The target was the CRISPR-associated protein Cas2 from Prevotellaceae.

Target sequence: MKIFLIIFQSDEEDVRNQLIGRIKGFGSWARISNTAWCIKSDCKNTVDIRDSLKGLLTNNSERLLVLNISDSAWASCYIPKEVTSWLKETN

Starting minibinder sequence: SEEDDDSDGAAEAILAIMVDIARKAMNGDSDLSEDDIDFLLDVIYELAVEFGNPEAIAIYEKYKKKL

Structure prediction before any mutation:
């Protein structure tokens, strides 16, 4: 099970809503902010997720970054227990 | 439907992870491009302001100057 952080920026509400909709479709998800989301996946890699989301972008001013945070999530000593439980779940 | 959302606790945890990734990138321990680091730092700032984390703001200022 891998954990990914997805961050994006677009001035177009329609694009942001489409990104959020597709992010929720990847599987288990957690919202950090309107533009920062986490997902868990065991069948996709960073490139797969990025390419799927990149297809929703409509212009060159939009920004997207997908990070695999699986190893980093376990190193943080400040993660609340509820978030730690979600991050540690094998599914 | 949505997962259970502890956004304040999750935000602090994710912010700590993002800062660690940025630190590694600034030290040459990362494959991230300069543009990716620039974007990551901007998001660190936005979250740090939203959730009131002055340590993360200071880290943003330090690394943005070096970039």
């Amino acid at each position: 099970m891998k954990i990914f952080l997805i961050i994006f920026q677009s001035d177009e509400e329609d694009v942001r809503n489409q990104l959020i909709g597709r992010i929720k479709g990847f599987g288990s998800w957690a919202r950090i902010s309107n533009t920062a989301w986490c997902i868990k996946s065991d069948c996709k890699n960073t490139v797969d997720i990025r390419d799927s989301l990149k297809g929703l972008l409509t212009n060159n001013s939009e920004r997207l970054l997908v990070l695999n945070i699986s190893d980093s999530a376990w190193a943080s000593c400040y993660i609340p227990k509820e978030v730690t439980s979600w991050l540690k779940e094998t599914n | 439907s949505e997962e259970d959302d502890d956004s304040d606790g999750a935000a602090e945890a994710i912010l700590a992870i993002m800062v660690d990734i940025a630190r590694k990138a600034m030290n040459g321990d990362s494959d991230l491009s300069e543009d990716d680091i620039d974007f990551l730092l901007d998001v660190i700032y936005e979250l740090a302001v939203e959730f009131g984390n002055p340590e993360a703001i200071a880290i943003y200022e330090k690394y943005k100057k070096k970039l």

All structures and outcomes below were computed, and none was measured in an experiment.

The first mutant, D6P/V43E, was a better predicted binder than the starting design. In the binder's N-terminal loop, D6 had lain near the like-charged target E82, whereas proline carried no charge and made no persistent contact. In the second helix, E43 retained the valine's contact with target I7 and added a hydrogen bond to target T35, although binder A10 loosened its contact with target V83. Relief of repulsion and the new hydrogen bond could each have contributed. Both swaps were carried forward as the running best.

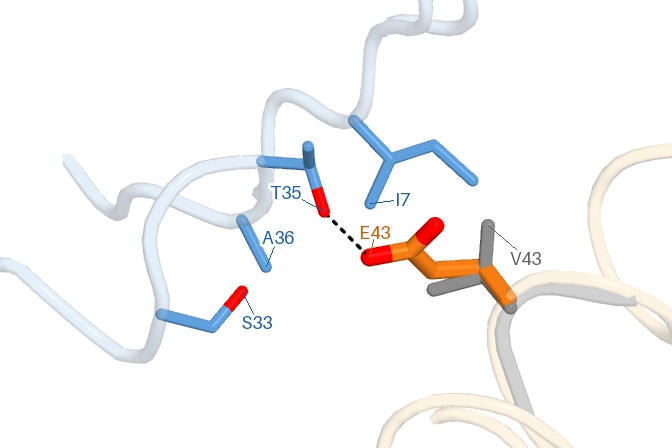
V43E near target I7, S33, T35 and A36, with the old side chain in gray, the new one in orange and target residues in blue. Throughout, dashed lines are the polar contacts of just the one model drawn; a bond that most other predictions lack is treated as absent in the text.

With A10E/L32I/F39I/E43L, computed binding fell sharply. The mutant could not be placed reliably on the target, so only the former contacts offered clues. Binder F39 had covered the target strand residues I7, F8, Q9 and R63 to L65, and binder L32 had rested on target L67. Branched isoleucines may have fitted these sites poorly. In addition, E10 put a charge beside the nonpolar target I32 and V83, and L43 could not hydrogen-bond to target T35.

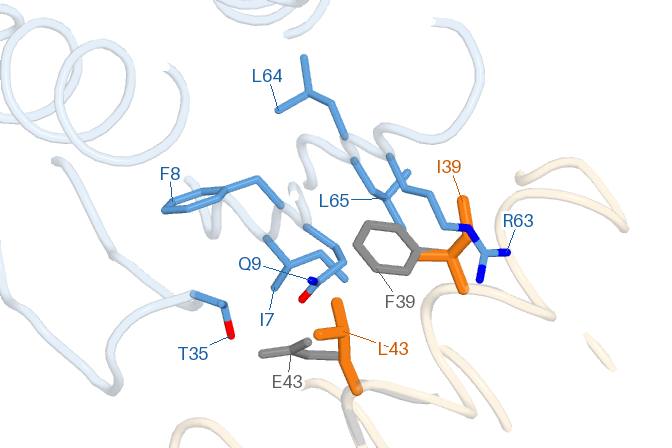
F39I and E43L laid onto the earlier pose, with target I7, F8, Q9, T35 and R63 to L65.

D5S/I21V/D38E/E43V was predicted to weaken binding. Valine at binder position 43 still met target I7 but gave up the hydrogen bond to T35, and lengthening binder D38 to glutamate broke its salt bridge with target R63. Elsewhere, binder S5 and S7 formed hydrogen bonds to target R31 and E82, respectively, while binder V21 settled against target L67 and A10 regained target V83. These additions apparently did not offset the polar contacts lost from the second helix.

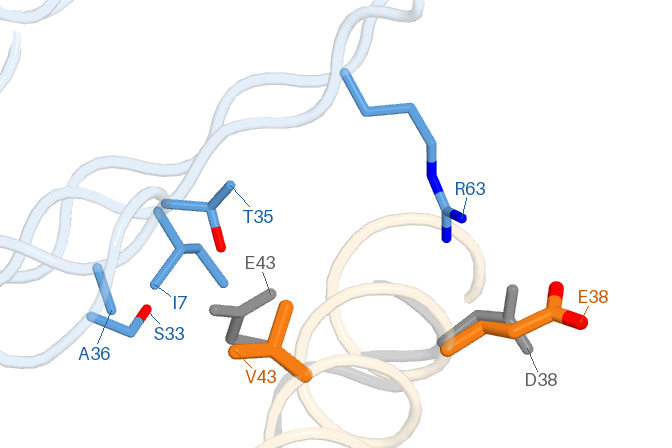
E43V and D38E with target I7, S33, T35, A36 and R63.

E43N/E50N also gave a poorer predicted binder than the running best. The shorter N43 touched target I7 without bonding to T35, and binder position 50 lost its faint contact with target S33. The binder shifted, and neither of its aspartates D38 and D42 kept a salt bridge to target R63. Removing two negative charges from the second helix may therefore have disturbed its seating beyond the swapped sites.

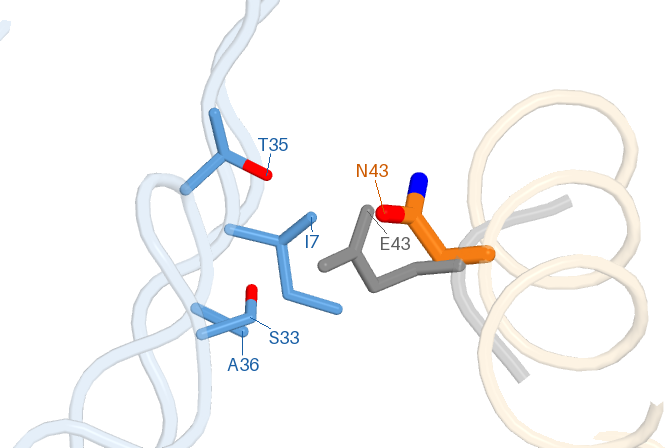
E43N beside target I7, S33, T35 and A36.

The mutant P6H/L32M/E43I/F51N was predicted to be highly damaging. Binder I43 retained contact with target I7 but had no polar group to offer T35, and N51 lost the phenylalanine's glancing contact with target I32. Meanwhile, binder M32 reached target L65 as well as L67, and H6 brushed target E82. The lost hydrogen bond was a plausible contributor, but these modest changes did not explain the size of the drop.

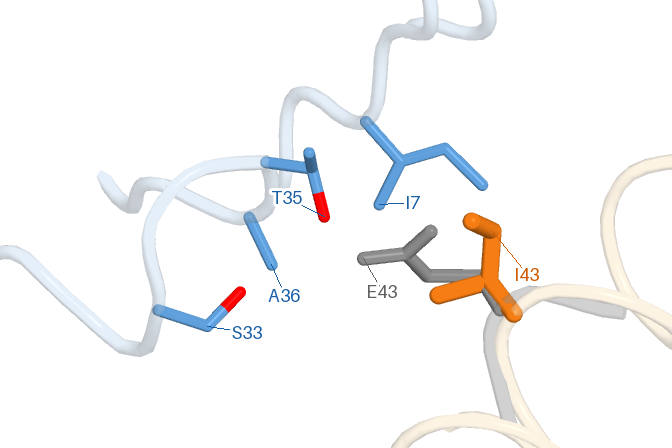
E43I with target I7, S33, T35 and A36.

A10L/F39L/E46I/F51W was predicted to strengthen binding. In the binder's first helix, L10 lay against target I32 and L87, filling a nonpolar site that alanine had only skimmed. Binder L39 kept the phenylalanine's contacts apart from target F8, I46 grazed target Q9 and T35, and W51 had no lasting partner. The unchanged binder E43 now hydrogen-bonded to both target S33 and T35, and P6 rested on target R31. Better nonpolar filling and closer seating of the second helix were reasonable explanations, though no swap was tested alone. All four entered the running best.

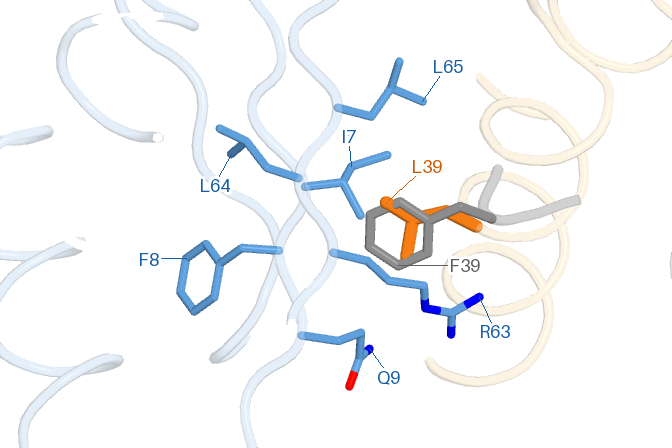
F39L against target I7, F8, Q9, R63, L64 and L65.

Computed binding went far down with P6Y/A11M/D42Y/E50L, and no dependable bound structure emerged. In the running best, binder P6 had touched target R31, D42 had paired with target R63, and A11 and E50 had lain at the margins of target I32 and S33. Tyrosine at position 42 could not form the salt bridge, and the larger side chains at positions 6 and 11 may have crowded the target strand.

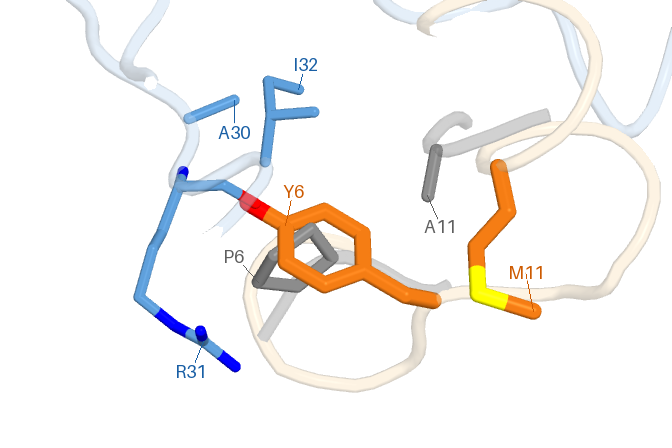
P6Y and A11M laid onto the earlier pose, with target A30, R31 and I32.

L10D/D38E/L39F/E43V yielded a much poorer predicted binder. Binder D10 left target I32 and L87, instead touching T84 and making a backbone hydrogen bond with V83. Binder E38 again failed to pair with target R63, and V43 lost the hydrogen bonds to target S33 and T35. Binder F39 regained target F8, and binder I14 and W51 picked up nonpolar contacts, but L47 left target I32. Since earlier designs had accommodated F39, the charge at position 10 and the lost polar bonds seemed likelier causes.

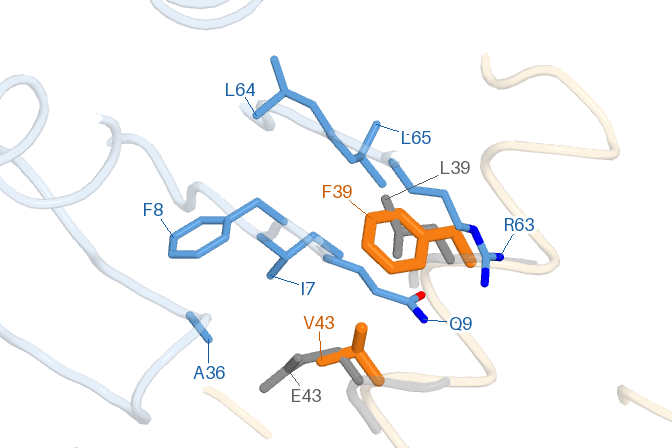
L39F and E43V with target I7, F8, Q9, A36 and R63 to L65.

D4M/I17V/L39M/E43Q was predicted to weaken binding greatly. Yet binder Q43 preserved the hydrogen bonds to target S33 and T35, M39 kept the leucine's partners and added target F8, and V17 stayed on target I69 and S72 while reaching W74. Binder M4 exchanged the aspartate's contact with target W29 for a set of faint ones. The contacts did not account for the outcome. Loss of negative charge or a subtler change in fit may have mattered.

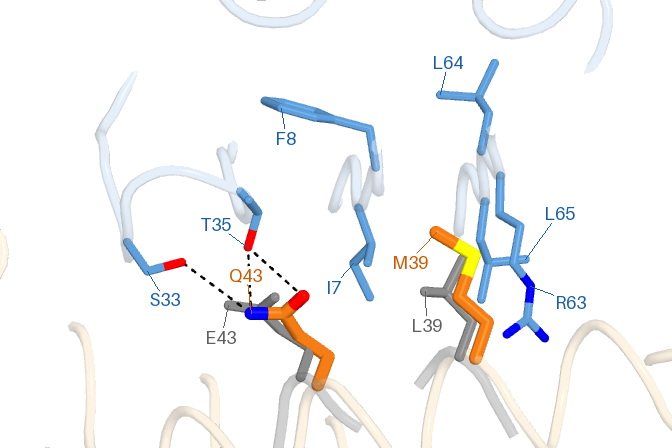
L39M and E43Q with target I7, F8, S33, T35 and R63 to L65.

E2N/E3Y/P6E/D38S left computed binding essentially unchanged, and the running best was retained. The binder's N-terminus joined the target's strands: Y3 made backbone hydrogen bonds with target W29 and R31 and lay against A30 and W86, while N2 hydrogen-bonded to W29. Binder E6 lost the proline's contact with target R31, and S38 replaced the salt bridge to target R63 with a hydrogen bond. Gains and losses may have cancelled, or ordering a flexible tail may have brought little benefit.

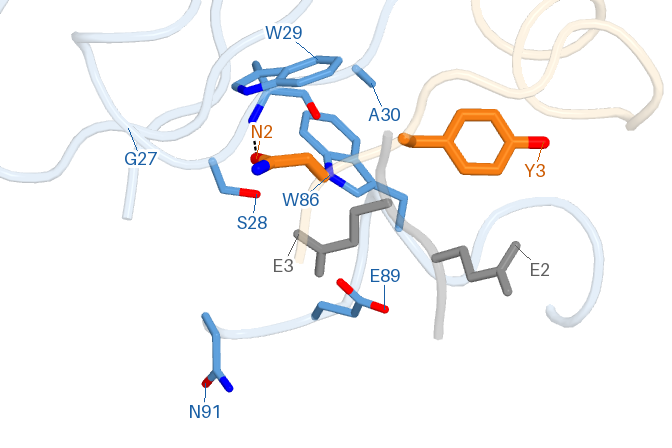
E3Y and E2N with target G27 to A30, W86, E89 and N91.

E3Y/I14V was likewise predicted to be tolerated, with no clear gain. Binder Y3 made the same backbone bonds and side-chain contacts as in the preceding mutant, and binder D4 formed a salt bridge with target R31. In the first helix, the smaller V14 kept target L5 and I32 but no longer reached C38. Attaching the tail had again produced no net advantage, although a cost from the valine could have masked one.

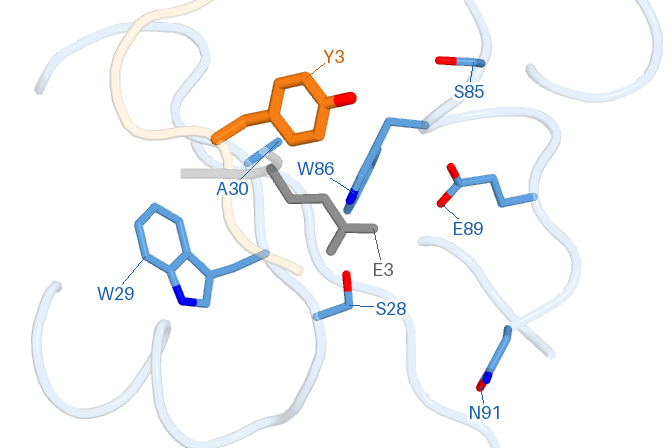
E3Y with target S28, W29, A30, S85, W86, E89 and N91.

Computed binding also held about level for G9R/I14F/E43S/L47A, which was not carried forward. Binder F14 left target L5 but kept I32 and C38 and extended to I3, A30, I69, V83 and W86. The binder shifted, moving its L10 from target I32 and L87 to A30, E82 and V83. Binder S43 lost the hydrogen bonds to target S33 and T35, A47 only skimmed target I32, and R9 merely approached target E82. Burial of the aromatic ring may have compensated for these losses, and E43 was evidently dispensable in this arrangement.

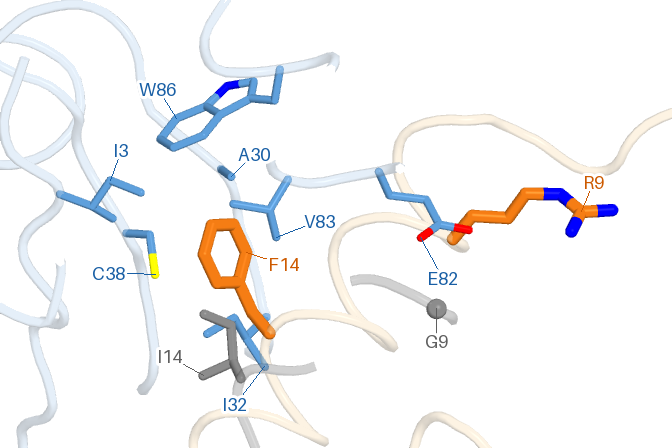
I14F and G9R with target I3, A30, I32, C38, E82, V83 and W86.

I17L/M18F/E43T/L47T drove computed binding steeply down. Binder L17 added target W74, and F18 spread from target L5 to I7 and A36. However, binder T43 made neither of the glutamate's hydrogen bonds, and T47 scarcely met target I32. In the shifted pose, binder E50 and W51 found polar partners in target R31 and the backbone of I32, but binder I14, L32 and L39 lost target C38, L67 and L65, respectively. The bulkier F18 may have displaced the helices from their nonpolar footing.

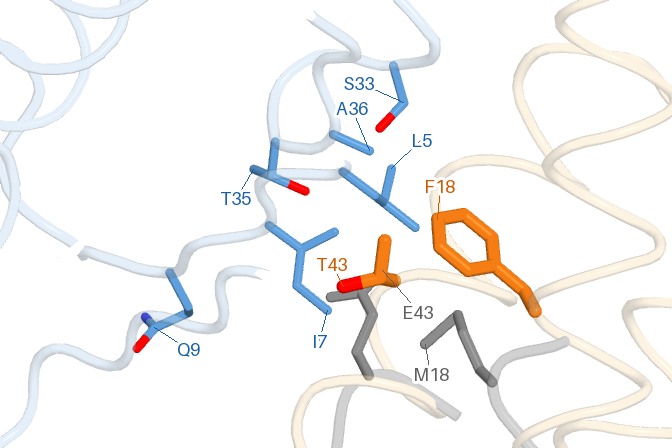
E43T and M18F with target L5, I7, Q9, S33, T35 and A36.

The mutant E3Y/G9M/L32W/E43Y was a far poorer predicted binder, and its position on the target was uncertain. E3Y had been tolerated in other combinations, which pointed to the remaining swaps. Binder G9 had lain near target V83, binder L32 on target L67, and E43 among target I7, S33, T35 and A36. Each received a much larger side chain, so crowding was plausible, as was a penalty for losing the carboxylate's hydrogen bonds.

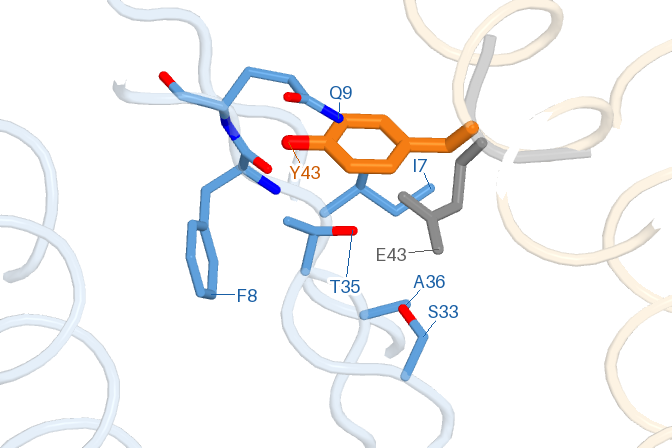
E43Y laid onto the earlier pose, with target I7, F8, Q9, S33, T35 and A36.

I17F/E43M was predicted to be severely damaging. Binder F17 kept target I69 but traded S72 for L67. Binder M43 left target S33, T35 and A36 and lay instead against I7, F8, R63 and L65. As the binder moved, its L10 lost target L87, I14 lost C38 and P6 lost R31, although new contacts arose with target P80, W74 and I7. Added bulk at position 17, loss of a polar anchor at 43, or both could have favored this different seating.

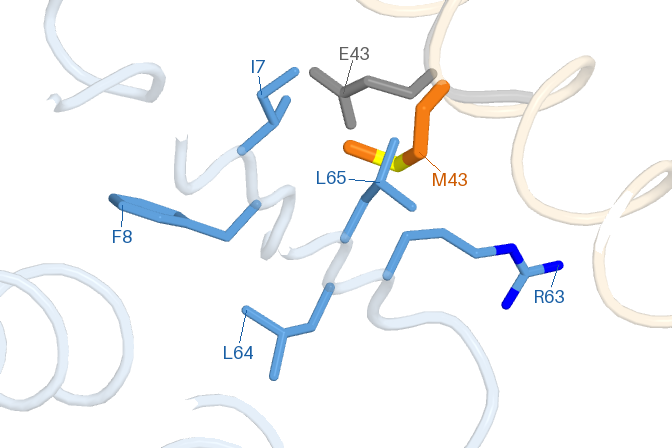
E43M with target I7, F8 and R63 to L65, the old binder laid onto the new pose.

For E3V/A16V/I17A/M18F, computed binding again dropped by a large margin. Binder V3 attached the tail to target W29 and R31 much as tyrosine had, and V16 reached target C77. Binder A17, however, lost target I69 and only grazed S72 and W74. F18 again extended to target I7 and A36, and binder I14 again lost C38. Because E43 was retained, the result suggested that altered packing in the first helix could be costly in its own right.

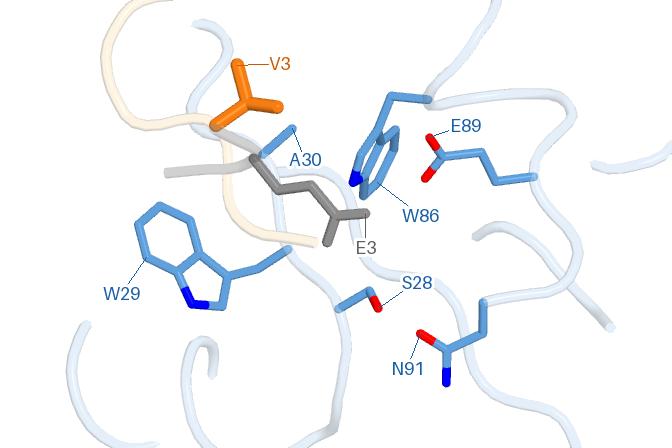
E3V with target S28, W29, A30, W86, E89 and N91.

A13G/I14Q/M18E/D42S was predicted to weaken binding drastically, and no credible complex was obtained. Binder A13 had touched target I79, I14 had covered target L5, I32 and C38, and M18 had also met L5. Polar and charged replacements would be costly to bury on this hydrophobic surface, and glycine may have destabilized the first helix. The serine also removed binder D42's salt bridge to target R63.

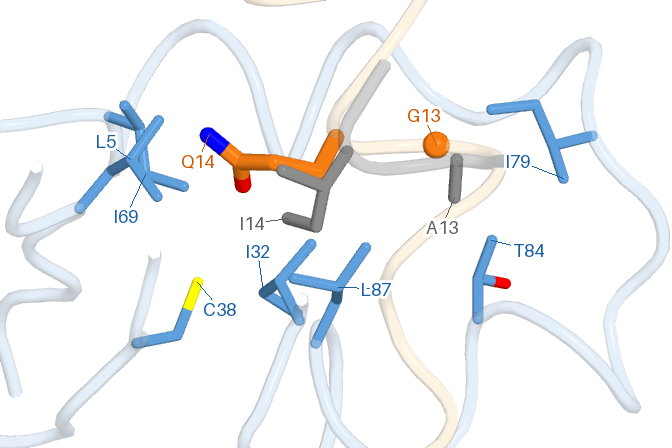
I14Q and A13G laid onto the earlier pose, with target L5, I32, C38, I69, I79, T84 and L87.

E3D/L10M/D36G/D42E was predicted to be neutral and was not adopted. Binder M10 stayed on target I32 and exchanged L87 for V83 and W86, suggesting that another sizeable nonpolar side chain could serve there. Binder G36 drew away from target L65, E42 lost the salt bridge to target R63, P6 left target R31, and D3 remained unengaged. Those contacts appeared expendable in this mutant, which still had D38 available for R63.

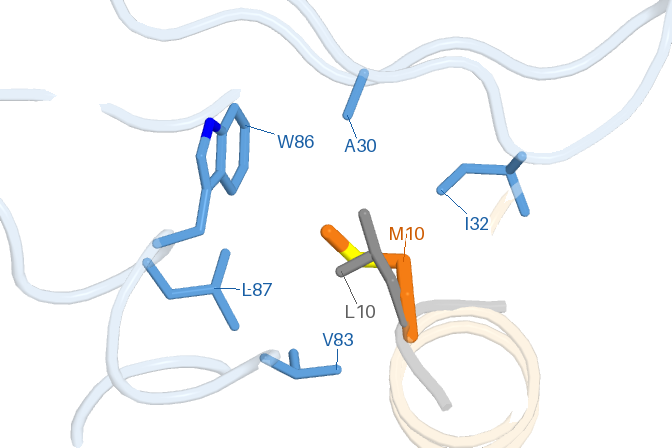
L10M with target A30, I32, V83, W86 and L87.

L40A/E43Q gave a far poorer predicted binder that could not be positioned with confidence. Binder L40 had only lightly touched target I7, L65 and L67, but it may have supported the packing of the binder's own helices. Glutamine at position 43 had kept the hydrogen bonds to target S33 and T35 in an earlier mutant, which had also fared much worse. A shared cost from neutralizing E43 was possible, though neither mutant isolated it.

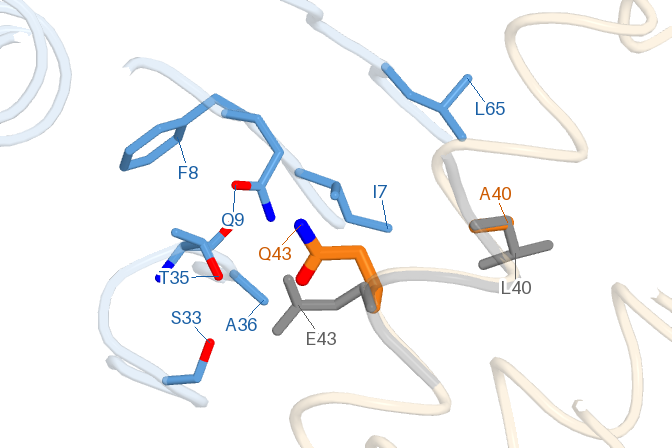
E43Q and L40A laid onto the earlier pose, with target I7, F8, Q9, S33, T35, A36 and L65.

The best design overall carried D6P/A10L/F39L/V43E/E46I/F51W. It was a far better predicted binder than the starting design, and its interface was modelled with confidence.

Final sequence: SEEDDPSDGLAEAILAIMVDIARKAMNGDSDLSEDDIDLLLDEIYILAVEWGNPEAIAIYEKYKKKL

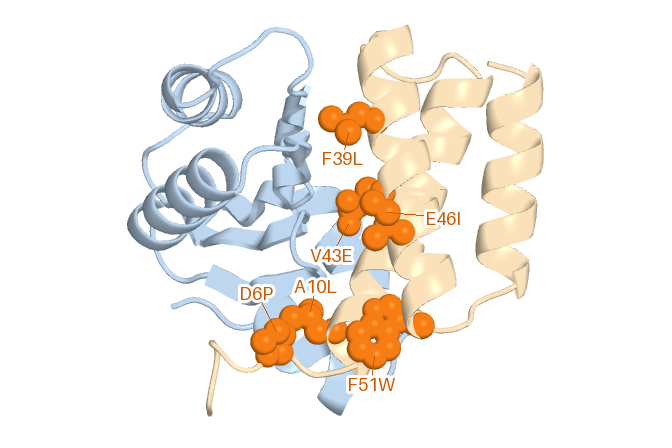
The final complex, with the target in pale blue, the binder in pale orange and side chains that differ from the start as orange spheres.

Taken together, the predictions favored a binder that covered the hydrophobic face of the target's strands and bordered it with polar contacts. Swaps were always combined, so preferences at single positions remained inferences. The first helix was best served by nonpolar side chains: leucine or methionine at position 10 against target I32, isoleucine at 14 over target L5, I32 and C38 (valine and phenylalanine were tolerated), isoleucine at 17 against target I69 and S72, and methionine at 18 on target L5. Binder A13 met target I79, and binder I21 and L32 covered target L67.

In the second helix, the predictions favored leucine at 39 across target I7, Q9 and R63 to L65, leucine at 47 on target I32, and glutamate at 43, lying on target I7 and hydrogen-bonding to S33 and T35. Aspartates at 38 and 42 paired with target R63, although each was replaced in a tolerated mutant. Extra contacts from the N-terminal tail brought no net predicted gain. The changes to avoid were those that accompanied lower computed binding: charged or polar residues at binder positions 10, 14 and 18, phenylalanine at 18, swaps at 17 or 32, glutamate at 38, alanine at 40, and replacement of E43, which was tolerated only as serine in a shifted pose with F14.